User: The target is an HTH merR-type domain-containing protein from Mycobacteriales.

Target sequence: MTIDVLPRSRRGVYGIAVTSELTGIGPQTLRLYERRGLLTPARTSGGTRRYSDDDLSRLARIAQLMDDGVNVAGIQRILALESENAELASRLEVRGDTPAQ

Starting nanobody, numbered sequentially along the chain: QVQLQESGGGLVQPGGSLRLSCTASESILFIFAMGWYRQISGKERELVARIYTMNSRTDYSDSVKGRFTITRDNTKNTVYLQMNSLKRGDTAVYYCNALLLSEGGVSNIWGQGTQVTVSS

This is the structural model for those sequences.
Amino acid sequence: MTIDVLPRSRRGVYGIAVTSELTGIGPQTLRLYERRGLLTPARTSGGTRRYSDDDLSRLARIAQLMDDGVNVAGIQRILALESENAELASRLEVRGDTPAQ
Amino acid sequence: QVQLQESGGGLVQPGGSLRLSCTASESILFIFAMGWYRQISGKERELVARIYTMNSRTDYSDSVKGRFTITRDNTKNTVYLQMNSLKRGDTAVYYCNALLLSEGGVSNIWGQGTQVTVSS
Repeated sequence: MTIDVLPRSRRGVYGIAVTSELTGIGPQTLRLYERRGLLTPARTSGGTRRYSDDDLSRLARIAQLMDDGVNVAGIQRILALESENAELASRLEVRGDTPAQ
Repeated sequence: QVQLQESGGGLVQPGGSLRLSCTASESILFIFAMGWYRQISGKERELVARIYTMNSRTDYSDSVKGRFTITRDNTKNTVYLQMNSLKRGDTAVYYCNALLLSEGGVSNIWGQGTQVTVSS
């Protein structure tokens, strides 16, 4: 599979070791987050994980929610709902409507 | 846009001390890590010290262990580098660095640098 063109923020540029160094999140924890469906980094043709800037943003949100005491299942649901809410808000903005509170 | 405000550099005699500070200038949603790198003249930029939020880990280069201490102000987006027992070899430009999330997304941000000169 070939990745044709992705926005810069979604391009996988960081390996797991570099991501761990940048964020302080251990490699075992990064793999656990992937196994639990909290993020899905891109892979090279050789199967090596590559993390994007968007993945780092998601890791920041995961860390915030864990600090708030939310368990992994709750984090997954919150992230999904946040994505759905952003999509709906974007659709309303395109139509010129302001989303209800 | 997020900026880092650095202070505390200057001229000091060998054996002296300096304290650097670095503060992120805007509302920050999350900070993964903050710290200091330095560029000794003629060399590439190297890690000095870095502190992480999630696991309270600190990393130090071997050349500064036992002499430098990085701390974070829990109530502000600020880190401090206490530099004791300074040596002529510590002369460098020191750059604050942060990996953080703001409303604009994740940013790996660098300060403009502050000169530390160890000379008699």

All structures and binding outcomes here are computed predictions, not assay measurements.

What does L101N do in the binder?

Reply: L101N is inferior by the score to the starting design, which stays the parent sequence. In CDR3, L101 only grazes target S57, yet with asparagine there the binder cannot be placed reliably. So light a contact does not explain the loss.

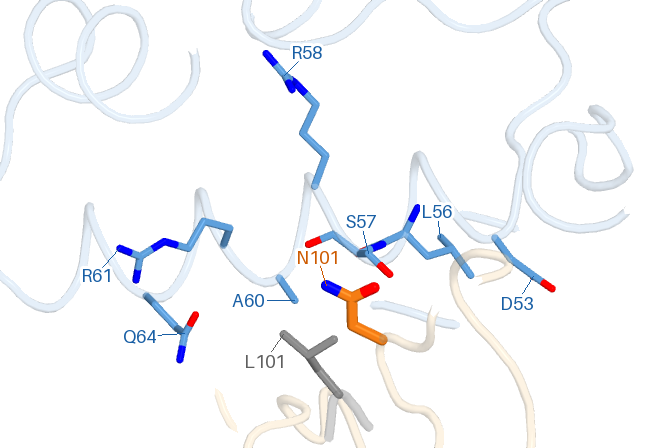
L101N overlaid on the parent's pose near target D53, L56 and S57, with the old side chain gray, the new one orange and target residues blue. Only one of the repeated predictions is pictured each time, with dashes for its possible hydrogen bonds; only those that persist from model to model count as bonds in the text.

User: What about N55D in CDR2?

Reply: By the score, N55D is inferior. Binder N55 hydrogen-bonds to the backbone of target G24, while the variant has no dependable pose. Aspartate adds a charge and lacks the amide's hydrogen-bond donor, either of which may matter.

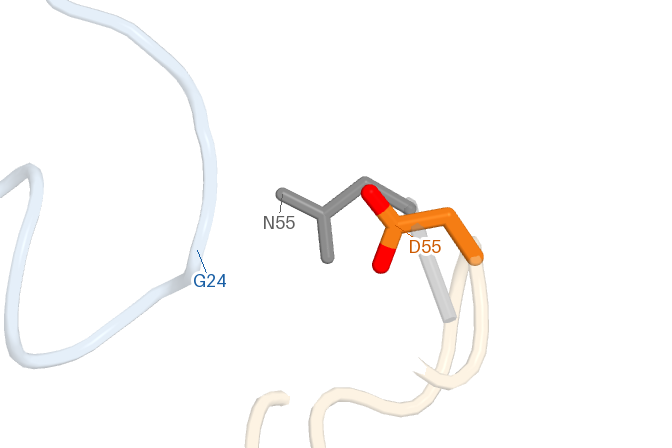
N55D overlaid on the parent's pose beside target G24.

User: How does Y52N+L101N fare?

Reply: Y52N+L101N scores as inferior to the parent sequence. In CDR2, Y52 hydrogen-bonds to the backbone of target E21 and rests against T23 and G24. The variant's placement is uncertain. Since L101N hurts alone, the effect of losing the ring cannot be separated out.

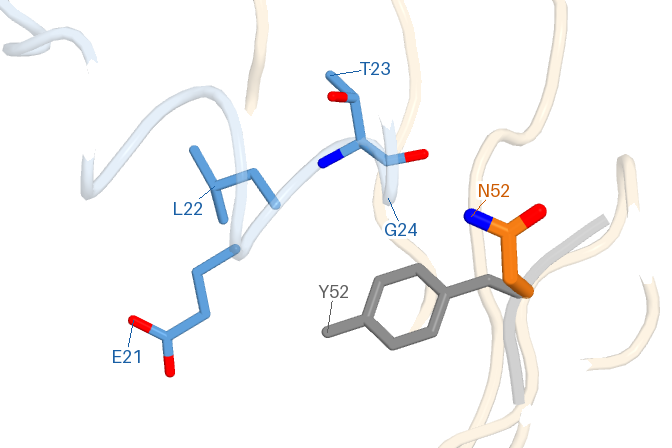
Y52N superimposed on the parent's pose near target E21, L22, T23 and G24.

User: And F32N in CDR1?

Reply: F32N is inferior by the score. Binder F32 lies against target T23 and L56, and asparagine leaves no well-defined binding mode. A small polar amide probably suits this largely nonpolar patch poorly.

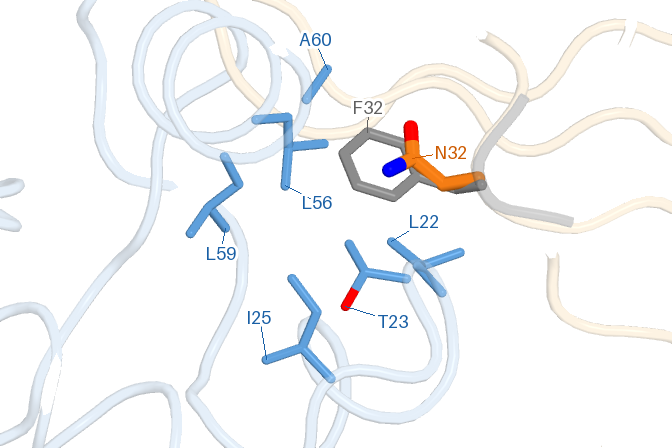
F32N overlaid on the parent's pose near target T23, I25, L56 and L59.

User: What happens with N55G+G105P?

Reply: The score rates N55G+G105P inferior. Glycine removes the binder side chain at the hydrogen bond to target G24, while proline restricts a CDR3 position that had no lasting target contact. No reliable pose emerges, and either mutation could be responsible.

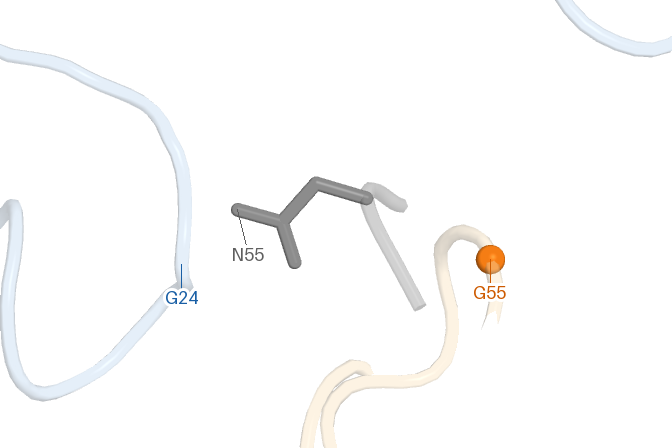
N55G superimposed on the parent's pose beside target G24.

User: What does V106H do?

Reply: V106H gives an inferior variant by the score. In CDR3, V106 sits against target L56, and with histidine the complex is no longer modelled with confidence. A larger, more polar ring may fit badly against that leucine.

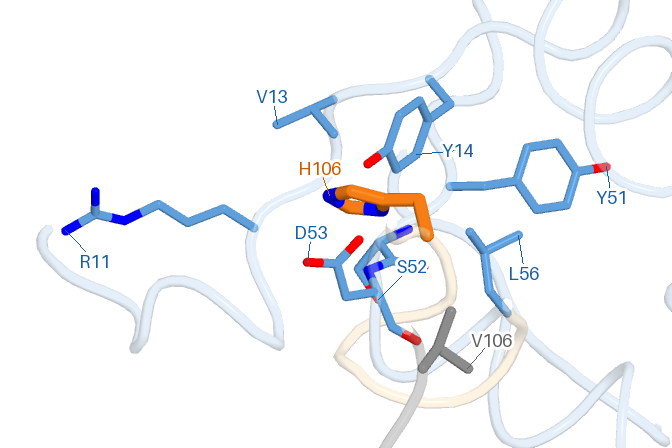
V106H overlaid on the parent's pose near target Y14, D53 and L56.

User: How about F30P+G105I?

Reply: F30P+G105I is inferior by the score. In the parent sequence, F30 of CDR1 covers target A60, and binder G105 has no consistent partner. The variant finds no convincing pose. Both mutations could alter loop shape, so neither can be singled out.

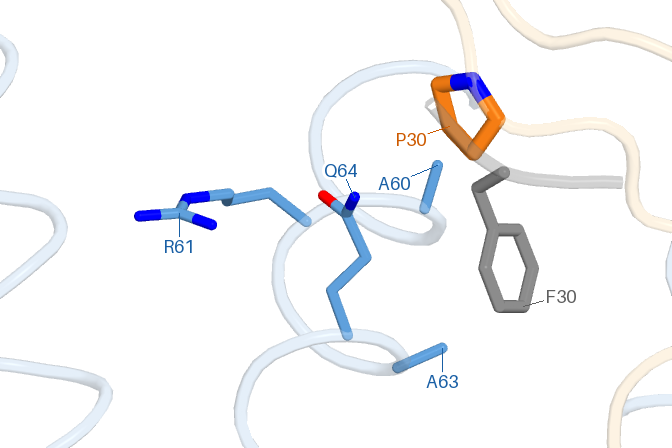
F30P overlaid on the parent's pose near target A60, A63 and Q64.

User: And Y52V?

Reply: Y52V comes out inferior by the score. Tyrosine's contacts with target E21, T23 and G24 give way to an uncertain placement. Valine is hydrophobic, but probably too short to cover the same stretch.

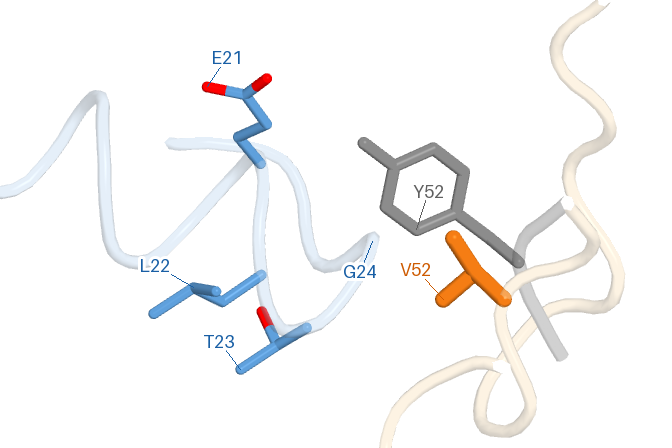
Y52V with target E21, L22, T23 and G24.

User: What comes of F30Y+A33S?

Reply: F30Y+A33S is superior by the score and becomes the parent sequence. In CDR1, the ring at 30 moves from target A60 to A63 and Q64. Binder A33 had no stable contact, whereas S33 hydrogen-bonds to the backbone of target L22. Each mutation adds a hydroxyl with little extra bulk, and the gain could come from either or both.

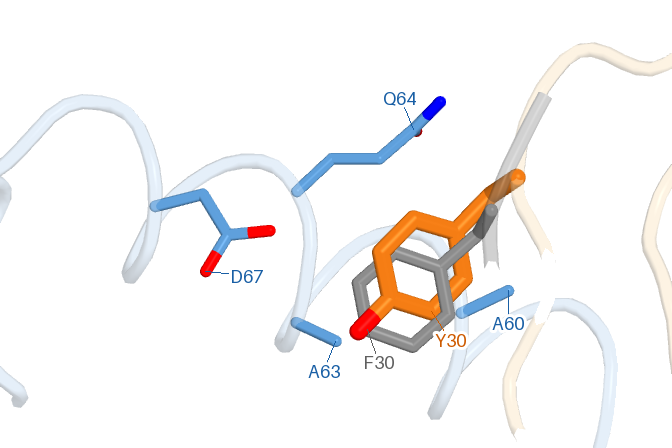
F30Y with target A60, A63, Q64 and D67.

User: What does Y52F do on that background?

Reply: By the score, Y52F is superior, and it joins the parent sequence. Binder F52 stays against target T23 and G24 but gives up the hydrogen bond to the E21 backbone. That bond appears dispensable. Together with the valine result, this suggests that the ring is the useful part of the side chain.

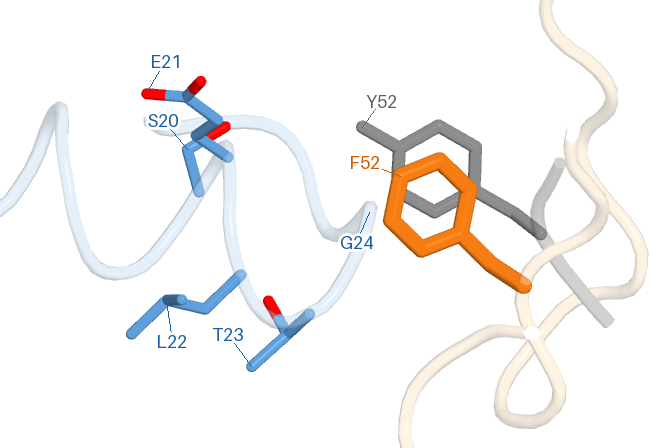
Y52F with target residues S20 through G24.

User: How does L99I in CDR3 compare?

Reply: L99I is inferior by the score. Both side chains contact target L22, but the binder shifts. The backbone of its L29 gains a hydrogen bond to target Q64, and its Y30 regains contacts with A63 and Q64 that the current parent lacks. Meanwhile, binder M54 in CDR2 loses target T23, L59 and A60. Isoleucine branches closer to the backbone, which may tip the binder away from more valuable packing around M54.

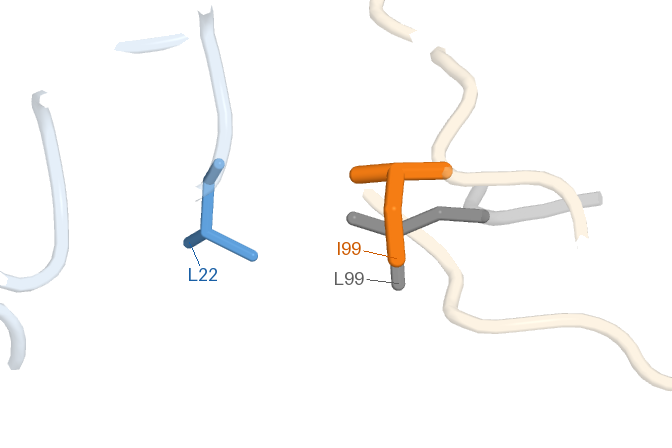
L99I beside target L22.

User: And F32L?

Reply: F32L is far superior by the score and is carried forward. Binder F32 pressed against target T23 and L56, whereas L32 only brushes L22 and T23. Elsewhere, binder L101 gains packing against target L56 and S57, while binder V106 loses target Y14. A smaller side chain may let CDR3 settle onto the target helix while keeping the hydrophobic character that asparagine lacked.

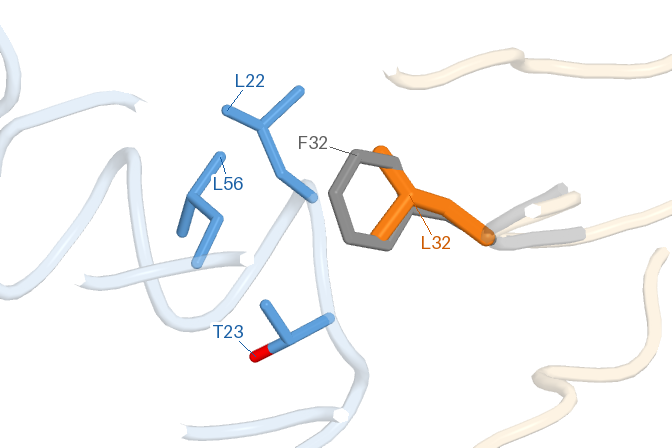
F32L with target L22, T23 and L56.

User: What about R50Y+V106I?

Reply: Against the new parent sequence, R50Y+V106I is inferior by the score. In CDR2, R50 lightly touches target E21, and Y50 makes no persistent contact. Binder I106 reaches target Y14 and L56 as well as the L22 that valine already met. Losing a positive charge near the glutamate or crowding CDR3 could explain the result, but the pair leaves this open.

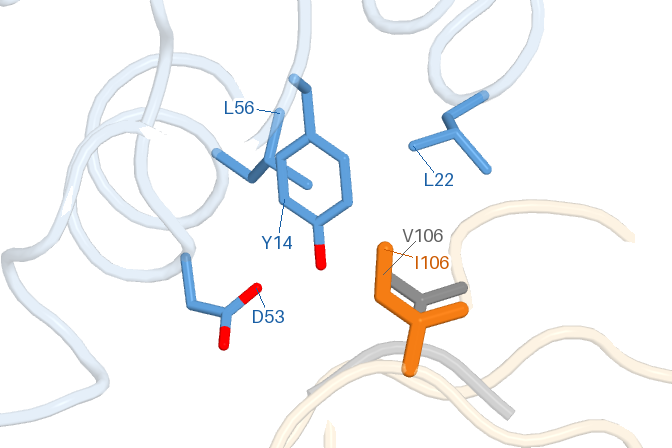
V106I with target Y14, L22, D53 and L56.

User: How does L101M+G105W do?

Reply: The score marks L101M+G105W as far inferior. Binder M101 keeps leucine's contacts with target L56 and S57 but loses D53. Binder G105 only skimmed target Y14 and D53, while W105 hydrogen-bonds to D53 through its own backbone. Methionine's flexibility or tryptophan's bulk might unsettle the loop.

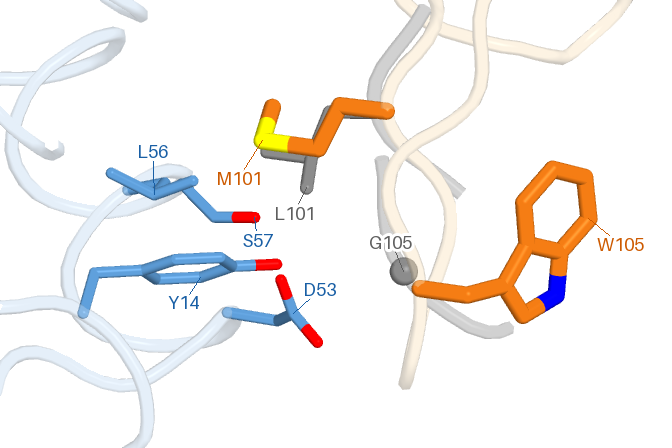
L101M+G105W with target Y14, D53, L56 and S57.

User: What about G105N alone?

Reply: G105N is far inferior by the score. The backbone of binder N105 gains a hydrogen bond to target D53, where glycine made only faint contact, so the contacts do not account for the drop. The loop may need a backbone shape or a close fit that glycine most easily allows.

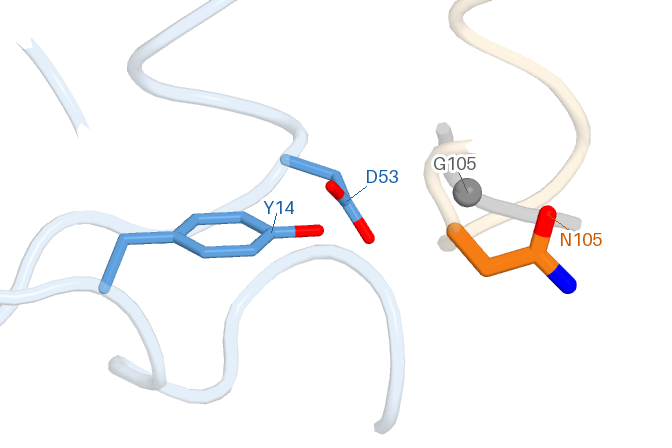
G105N with target Y14 and D53.

User: And N55F+L101Q?

Reply: By the score, N55F+L101Q is inferior by a wide margin. Binder F55 trades the hydrogen bond to target G24 for packing against I25, A63 and M66. Binder Q101 still meets target L56, but replaces leucine's other packing with hydrogen bonds to S57 and the D53 backbone. The backbone of binder G104 also bonds to target R8. These polar contacts may not repay the cost of shedding water, or the lost G24 bond may matter more.

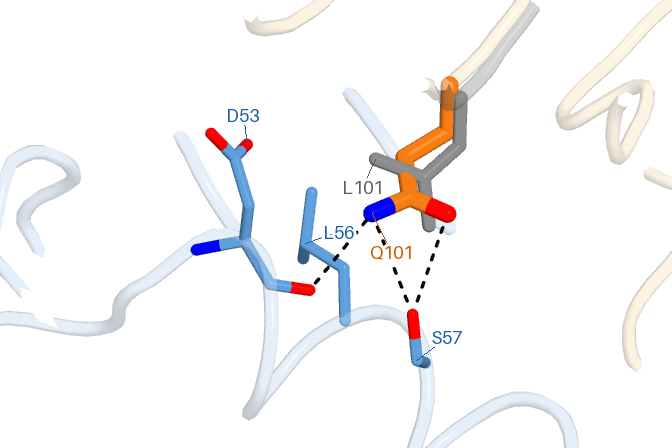
L101Q with target D53, L56 and S57.

User: What does F52L do?

Reply: F52L is far inferior by the score. Binder F52 lies across target E21, L22, T23 and G24, all of which leucine scarcely reaches. Binder R57 also loses its packing and hydrogen bond at target G24. New contacts from binder N55 to target G24 and binder V106 to target Y14 apparently do not compensate. A broad, flat ring seems to matter here beyond hydrophobicity alone.

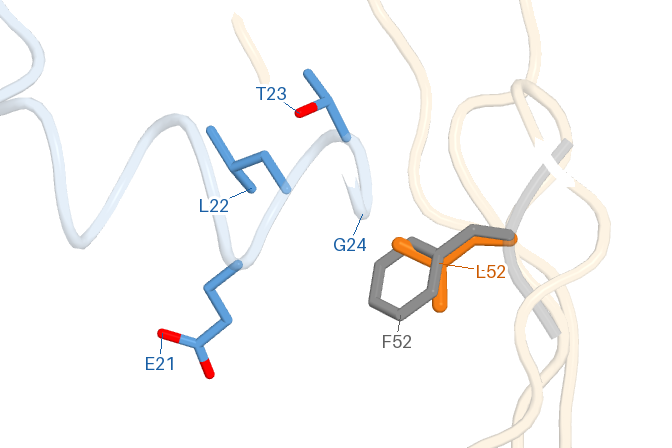
F52L with target E21, L22, T23 and G24.

User: Which design is best overall, and what does this target want from a binder?

Reply: The best is F30Y+F32L+A33S+Y52F, far superior to the start by the score and with a confidently predicted interface.

Its sequence: QVQLQESGGGLVQPGGSLRLSCTASESILYILSMGWYRQISGKERELVARIFTMNSRTDYSDSVKGRFTITRDNTKNTVYLQMNSLKRGDTAVYYCNALLLSEGGVSNIWGQGTQVTVSS

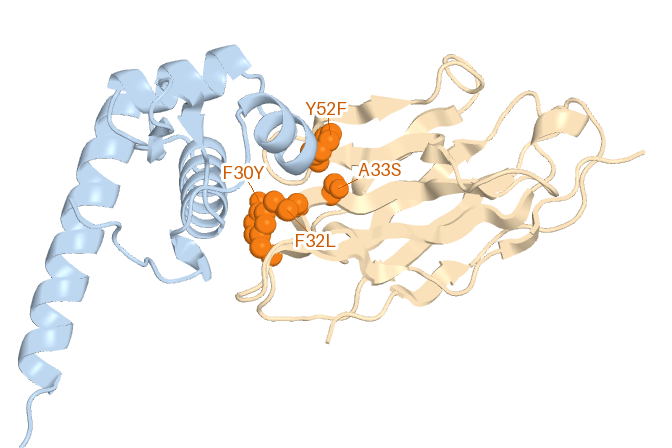
The whole final complex, with the target pale blue, the binder pale orange and side chains that differ from the start as orange spheres.

The predictions favor hydrophobic packing over target L22 to I25 and the helix from D53 to A63, supported by hydrogen bonds to the target backbone. In CDR2, that means phenylalanine at 52, M54 reaching across target T23, I25, L59, A60 and A63, and the polar N55 and R57 bonding to target G24.

In CDR3, they favor the aliphatic L99 and V106 against target L22, leucine at 101 against target D53, L56 and S57, and glycine at 105. In CDR1, they prefer a medium-sized hydrophobic residue, leucine, at 32. Binder Y30, which ends up against target A60, and S33 are supported only as a pair.

The binder changes they disfavor are a nonaromatic residue at 52, asparagine at 32, 101 or 105, aspartate at 55, isoleucine at 99 and histidine at 106. Added contacts alone are a poor guide, since several variants gain hydrogen bonds and still have worse predicted binding.